The target is a ChrR-like cupin domain-containing protein from a Chloroflexota bacterium. Its binding site spans several strands and neighbouring loops.

Target sequence: MQRVDAAFKRPDRIVTSRDEGMDDIRYRLRRENMPPGWDTWQLPVYLMSEATFFFLTSSAPGAILPSHEHKVAQFRMVLSGGLLYNGIELRSGDWIYIPPGAEYSLSASLNPGGCVHMYAY

Starting minibinder, 72 residues: MSKSLARQVLADLRAILRQLEASGKSTVEAAAEVEVRREGDEVTVENKEASGGVVSIEQVRRNIAALEEFLK

Here is the predicted structure of the unmutated complex.
């Protein structure tokens, strides 16, 4: 996947979200067609040629992302708020691994007012 | 929607209901709300923009009931 190349040259130095130009990349790497209450963008880095990509997601309180199975595994980690999976609330520092082929749905908790989480695949 | 996914969503809505009940509030500010629709033998779960900018306990209860009926 080459989204990083389209918005940001593959970095050969240490970069952070505070570097110049990173605000513009959020718009360039924003995923389209997310359901209401979900805003996701890809981070402008990847690790390998078969590339693990990183995304941030902001979910409005109570918003849901029903999904079917995916071909690839995913890892998701909660940064703030709460993310619900199968009635279990994941909070800051909690994570979920989703193997290939697993059906899953995710929701943002109402208390403390939604969720910001990172995911990778 | 598969019954497996519907059970997951139902569990999440029940958790959300518990959060509302514990707060003592009948609404919470939110940009989106969940809509559960019955279409024949199927159920659809989608986000829509929240009416009045809130999720209400009544909406959550209605959605729970719809999923419970589908899962019977």
């Amino acid at each position: 996947m080459q989204r990083v190349d389209a918005a940001f040259k593959r970095p050969d130095r240490i970069v952070t979200s505070r570097d110049e130009g990173m605000d513009d990349i959020r718009y360039r790497l924003r995923r389209e067609n997310m359901p209401p209450g979900w805003d996701t963008w890809q981070l402008p880095v990847y690790l390998m040629s078969e590339a693990t990509f990183f995304f941030l997601t902001s979910s409005a309180p109570g918003a849901i992302l029903p999904s079917h199975e995916h071909k690839v595994a995913q890892f998701r980690m909660v940064l703030s708020g709460g993310l619900l999976y199968n009635g279990i609330e994941l909070r800051s520092g909690d994570w979920i691994y989703i193997p290939p082929g697993a059906e899953y749905s995710l929701s943002a908790s109402l208390n403390p007012g939604g969720c910001v989480h990172m995911y990778a695949y | 929607m598969s019954k497996s996914l519907a059970r997951q969503v139902l569990a999440d809505l029940r958790a959300i209901l518990r959060q509302l009940e514990a707060s003592g509030k009948s609404t919470v500010e939110a940009a989106a709300e969940v809509e559960v629709r019955r279409e024949g033998d199927e159920v659809t779960v989608e986000n829509k923009e929240a009416s009045g900018g809130v999720v209400s306990i009544e909406q959550v209860r209605r959605n729970i009931a719809a999923l419970e009926e589908f899962l019977k």

The binder's first helix runs from target S67 and E103, past I64 and L84, to L110, while the binder's strands meet target P36, A63, I64 and L110. All structures and binding effects here are predictions, and none of these binders has been made or tested.

What does L5Y do to a binder helix leucine that rests against target S67, E103 and Y104? Predicted affinity decreases, and the starting design remains the current lead. The variant cannot be placed reliably on the target, so its contacts are unknown, but the ring may be too bulky here.

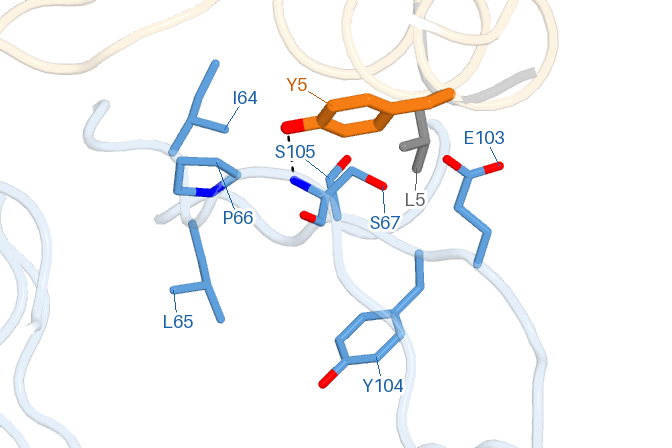
L5Y is shown with the old side chain in gray, the new one in orange and target residues, including S67, E103 and Y104, in blue. Dashes in these pictures mark polar contacts in a single prediction; only those that persist from model to model count as bonds in the text.

How does V9M fare, a helical turn along, where the binder's valine touches target I64? It scores about level with the current lead and is not kept. Methionine reaches target P66 and S105 but leaves I64, probably an even trade.

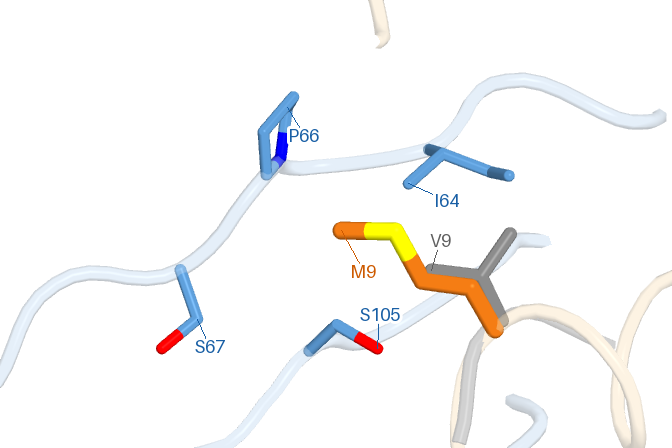
V9M appears with target I64, P66 and S105.

What if L5V shortens the leucine lying against target S67, E103 and Y104? The swap is predicted to be harmless, though it is not adopted. Valine holds on to target S67 and E103 and loses Y104, while binder Q8 picks up target Y85. A smaller nonpolar side chain seems sufficient.

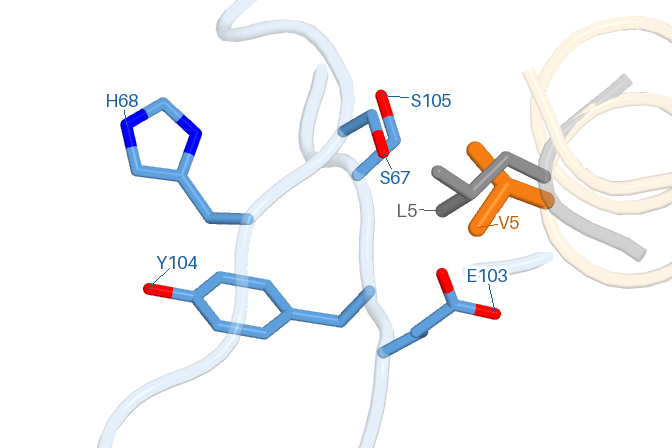
L5V is drawn beside target S67, E103 and Y104.

Binder D12, in mid-helix, touches target L84 and S107 and hydrogen-bonds to S107 and the backbone of N86 and G87. What follows from D12Q? Predicted affinity decreases sharply, and the swap is dropped. No dependable bound arrangement emerges. A short carboxylate suits the backbone amides of a loop, and the longer, neutral glutamine probably cannot reproduce that fit.

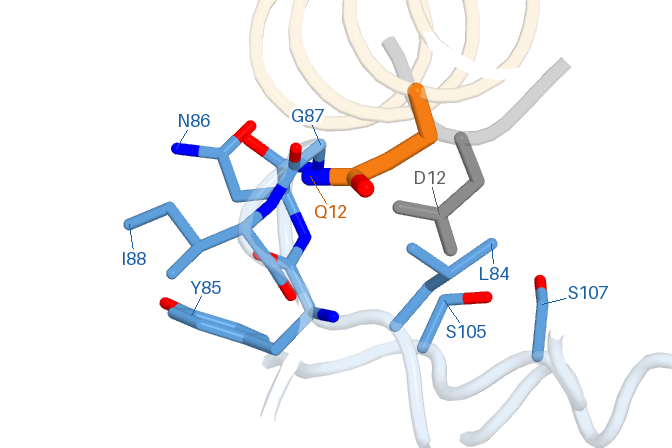
D12Q is laid onto the earlier design's pose near target N86, G87 and S107.

Does V9I change anything for the valine that touches target I64? It is predicted to strengthen binding, and this variant becomes the current lead. Isoleucine retains target I64 and adds S105, which binder L5 now also touches, although binder Q19 loses its hydrogen bond to target S109. The added carbon likely extends the packing while preserving valine's branched shape.

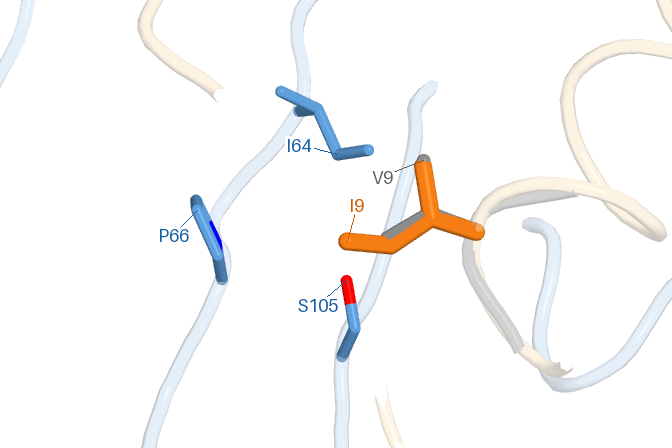
V9I is shown among target I64, P66 and S105.

What happens when D12F puts a ring in place of the aspartate bonded to target N86, G87 and S107? The variant scores far below the current lead and is discarded. Its position on the target is uncertain. Phenylalanine's side chain cannot make those hydrogen bonds, which suggests, as glutamine did, a need for aspartate's particular size and charge.

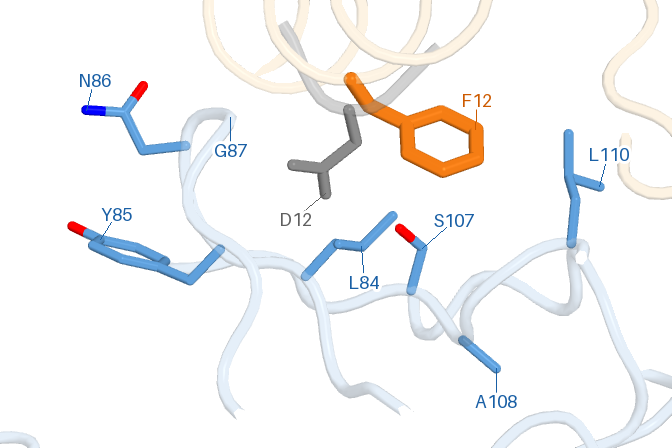
D12F appears with target L84, N86, G87 and S107.

How does L5K play out, with the leucine now touching target E103, Y104 and S105? It is predicted to weaken binding greatly, so leucine stays. Pairing lysine with target E103 looks plausible, yet no trustworthy complex results. The cost of partly burying a charge may outweigh any attraction.

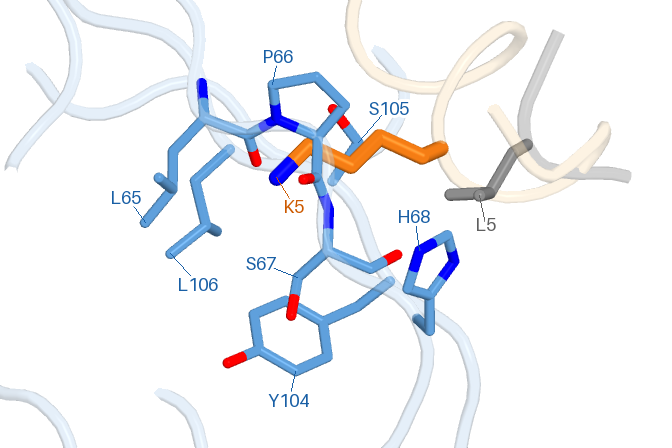
L5K is overlaid on the earlier design's pose beside target S67, Y104 and S105.

What does A30S bring to a binder loop whose alanine only grazes target P61? Predicted affinity increases, and the swap joins V9I in the current lead. Serine settles against target P61 and hydrogen-bonds to its backbone, while binder L5 loses target S105. The small hydroxyl probably helps by tethering the loop to a free backbone carbonyl.

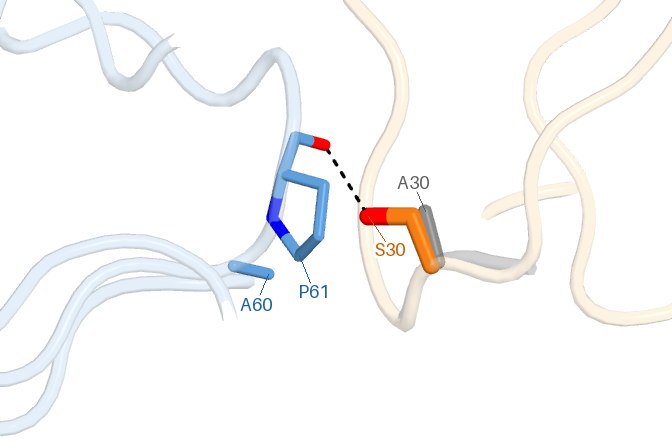
A30S is drawn next to target A60 and P61.

Binder V55, on the fourth strand, also just brushes target P61. What is the effect of V55L? Predicted affinity is about unchanged, and valine is retained. Leucine reaches target L110, and binder A31 and A32 engage target P61. However, binder V28 gives up target L110 and binder S30 lets go of P61, so gains and losses seem to cancel.

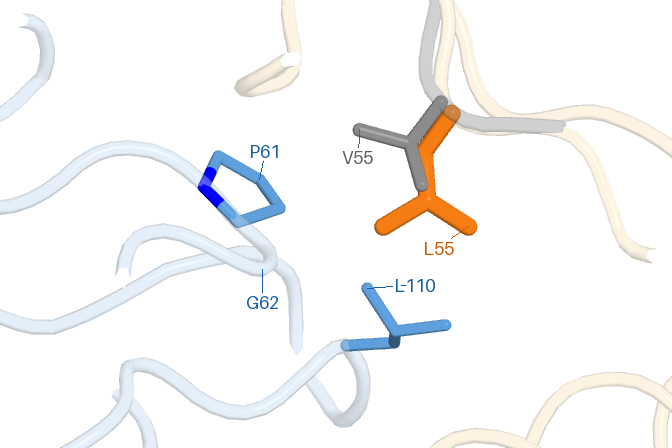
V55L is shown with target P61, G62 and L110.

What comes of L5D, which puts an acid where leucine meets target S67, E103 and Y104? The swap is predicted to be harmful and is left behind. Aspartate hydrogen-bonds to target S67 but sits near the negative charge of E103. Repulsion may explain why binder S2 and Q8 lose their hydrogen bonds to that glutamate. Binder I9 also parts from target S105.

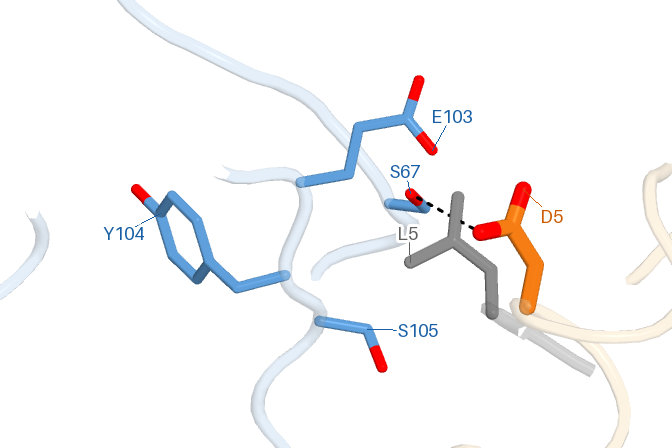
L5D appears beside target S67, E103 and Y104.

Does K48Y matter, at a lysine on the binder's third strand that hardly reaches target P36? The variant scores below the current lead and is set aside. Tyrosine finds no lasting partner, and neighbouring binder N47 stops packing against target I64. The cost may be indirect, though the contacts explain little.

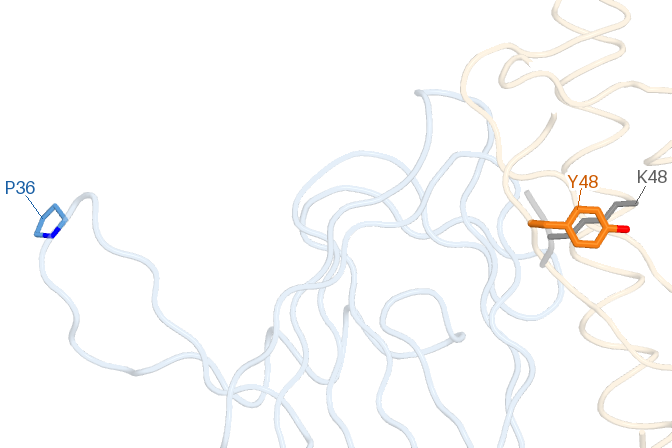
K48Y is drawn with target P36.

Binder Q19, late in the first helix, leans on target L110 and hydrogen-bonds to its backbone. How does Q19L compare? Predicted affinity decreases, so glutamine remains. Leucine still touches target L110 but cannot supply the hydrogen bond, suggesting that nonpolar contact alone is a poor substitute.

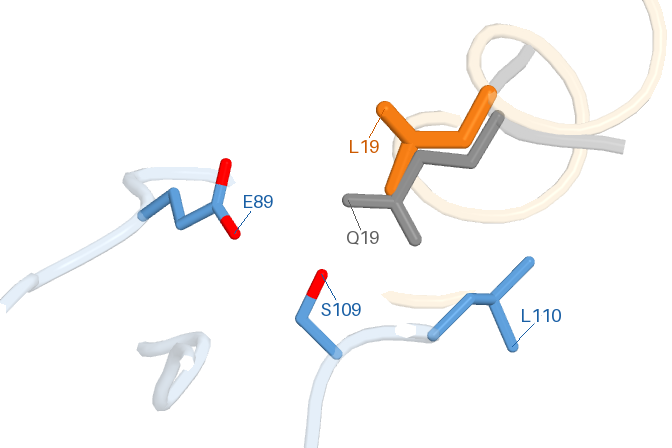
Q19L is shown near target E89, S109 and L110.

What about I16Y, at a helix isoleucine nestled against target L84 and L110? The swap is predicted to be helpful and enters the current lead alongside V9I and A30S. Tyrosine spreads across target P61, G62, S109 and L110 and hydrogen-bonds to the G62 backbone. Nearby contacts shift: binder D12 trades target S107 for Y85, binder A15 leaves target L84, and binder L5 regains target S105. The likely advantage is a broad ring that bridges target loops, tipped with a hydroxyl that can bond to backbone.

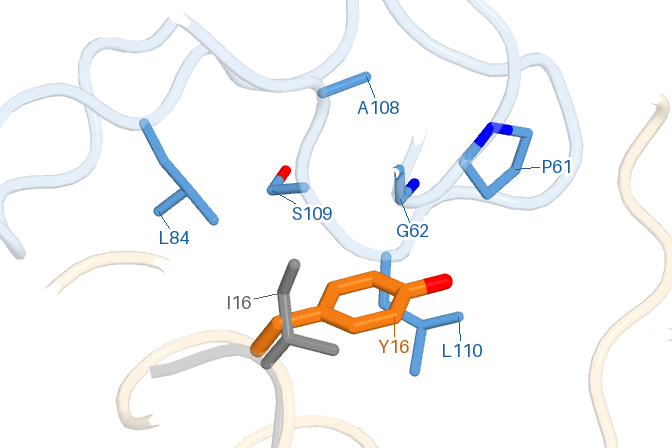
I16Y appears among target P61, G62, L84, S109 and L110.

What does S23A do at a helix serine that only skims target L110? Predicted binding holds steady, and the current lead stands. Alanine is just as marginal a contact, although binder K25 now meets target L110. The hydroxyl appears to contribute little at this edge.

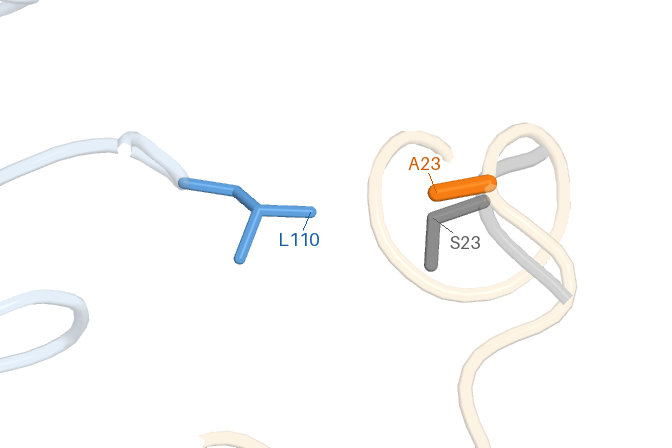
S23A is drawn beside target L110.

Binder A32, on the second strand, sits against target P36 and A63. How does A32L fare? It scores far below the current lead and is not kept. Leucine touches target P36 and G37 but loses A63. Binder Y16 also loses its bond to target G62, and binder S30 and N47 stop packing against target P61 and I64, respectively. Leucine's shape may be unsettling the surrounding interface.

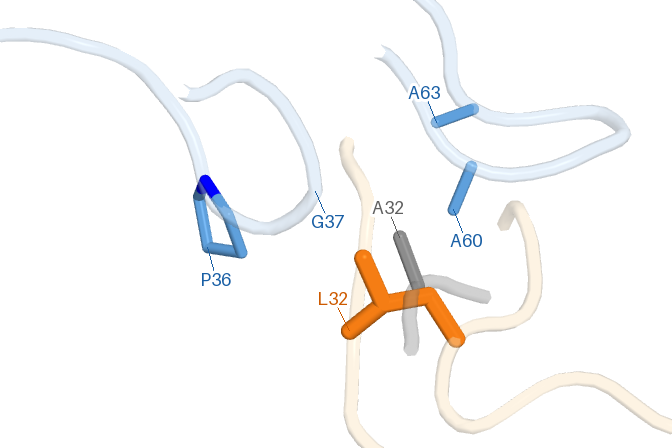
A32L is shown with target P36, G37 and A63.

What results from Q19K, now that the glutamine hydrogen-bonds to target E89 as well as the L110 backbone? It is predicted to weaken binding, and glutamine stays. Despite carrying the opposite charge to target E89, lysine makes only glancing contact with E89, L110 and N111. Binder D12 recovers target S107 amid other shifts, but losing the amide's hydrogen bonds probably matters more.

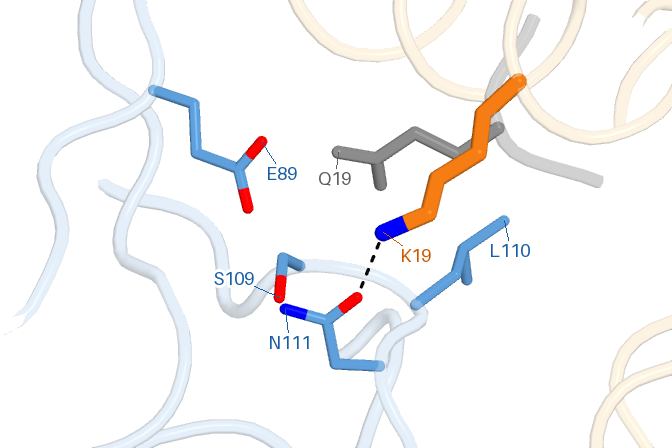
Q19K appears near target E89, L110 and N111.

What if A32F replaces the alanine against target P36 and A63 with an aromatic ring? The variant scores about the same as the current lead, which is retained. Like leucine, phenylalanine touches target P36 and G37, and binder Y16 loses its bond to target G62. Here, though, binder D12 regains target S107 and binder Q8 adds target Y104, which may compensate. Size alone does not explain the difference from leucine.

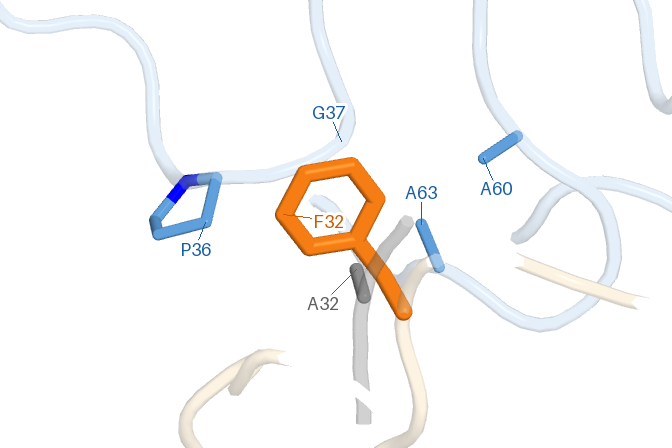
A32F is drawn with target P36, G37 and A63.

How does A15K turn out, at a helix alanine lying against target G87? Predicted affinity decreases steeply, and the swap is rejected. The variant has no reliable placement from which to read contacts. Alanine's methyl group may let the helix approach this glycine closely, leaving little room for a long, charged chain.

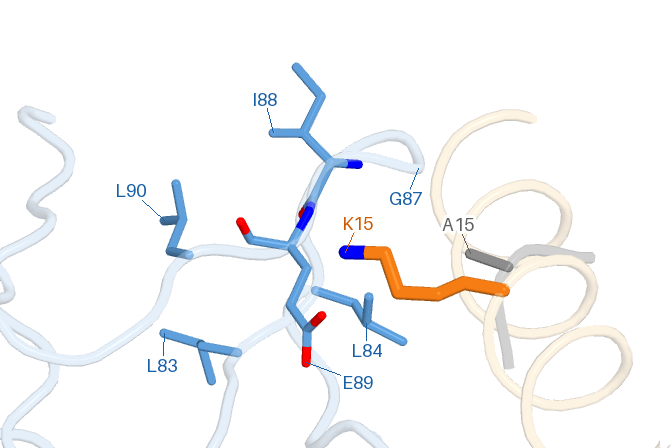
A15K is laid onto the earlier design's pose near target L84, G87 and E89.

What does A32V do to the alanine that meets target P36 and A63? This variant scores above the current lead and replaces it. Valine keeps both partners. Binder Q8 gains target Y104 and binder D12 returns from target Y85 to S107, while binder L5 and Y16 lose target S67 and P61, respectively. A compact branched side chain probably fills the space better without giving up target A63, as leucine and phenylalanine do.

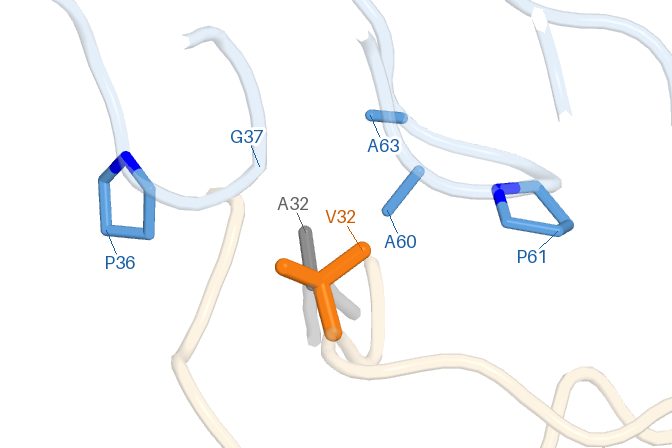
A32V is shown beside target P36, G37 and A63.

The best design overall carries V9I, I16Y, A30S and A32V. Its predicted affinity is far above that of the start, and its interface is modelled with confidence.

Final sequence: MSKSLARQILADLRAYLRQLEASGKSTVESAVEVEVRREGDEVTVENKEASGGVVSIEQVRRNIAALEEFLK

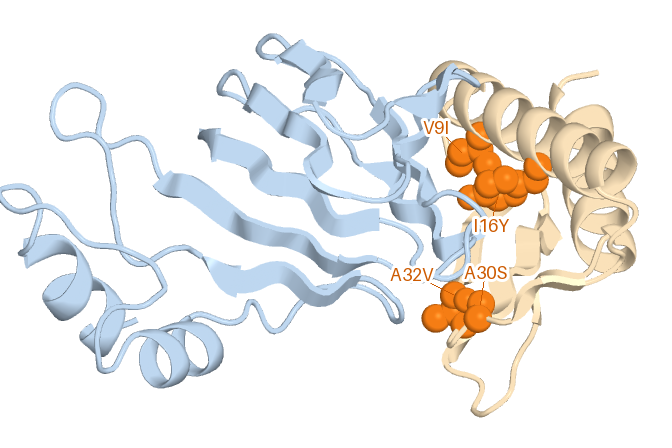
The whole final complex shows the target in pale blue and the binder in pale orange, with side chains that differ from the start as orange spheres.

The predictions favor a binder that combines snug packing with hydrogen bonds to the target's backbone. On the helix, that means aspartate at 12 for target N86, G87 and S107, isoleucine at 9 for target I64 and S105, and leucine or valine at 5 beside target E103. Tyrosine suits position 16, where it ends up covering target G62, L84, A108 and L110, with its hydrogen bond now going to the A108 backbone. Alanine at 15 and glutamine at 19 are preferred to the alternatives tried, although neither shows a clear contact in the final complex.

Off the helix, the predictions favor serine at 30 for the backbone of target P61 and valine at 32 for target P36 and A63. Binder Q8 and N47 also bond to target backbone, but no swap tests them. The changes predicted to weaken binding, and so best avoided, are a charge or tyrosine at 5, glutamine or phenylalanine at 12, lysine at 15, leucine or lysine at 19, leucine at 32 and tyrosine at 48.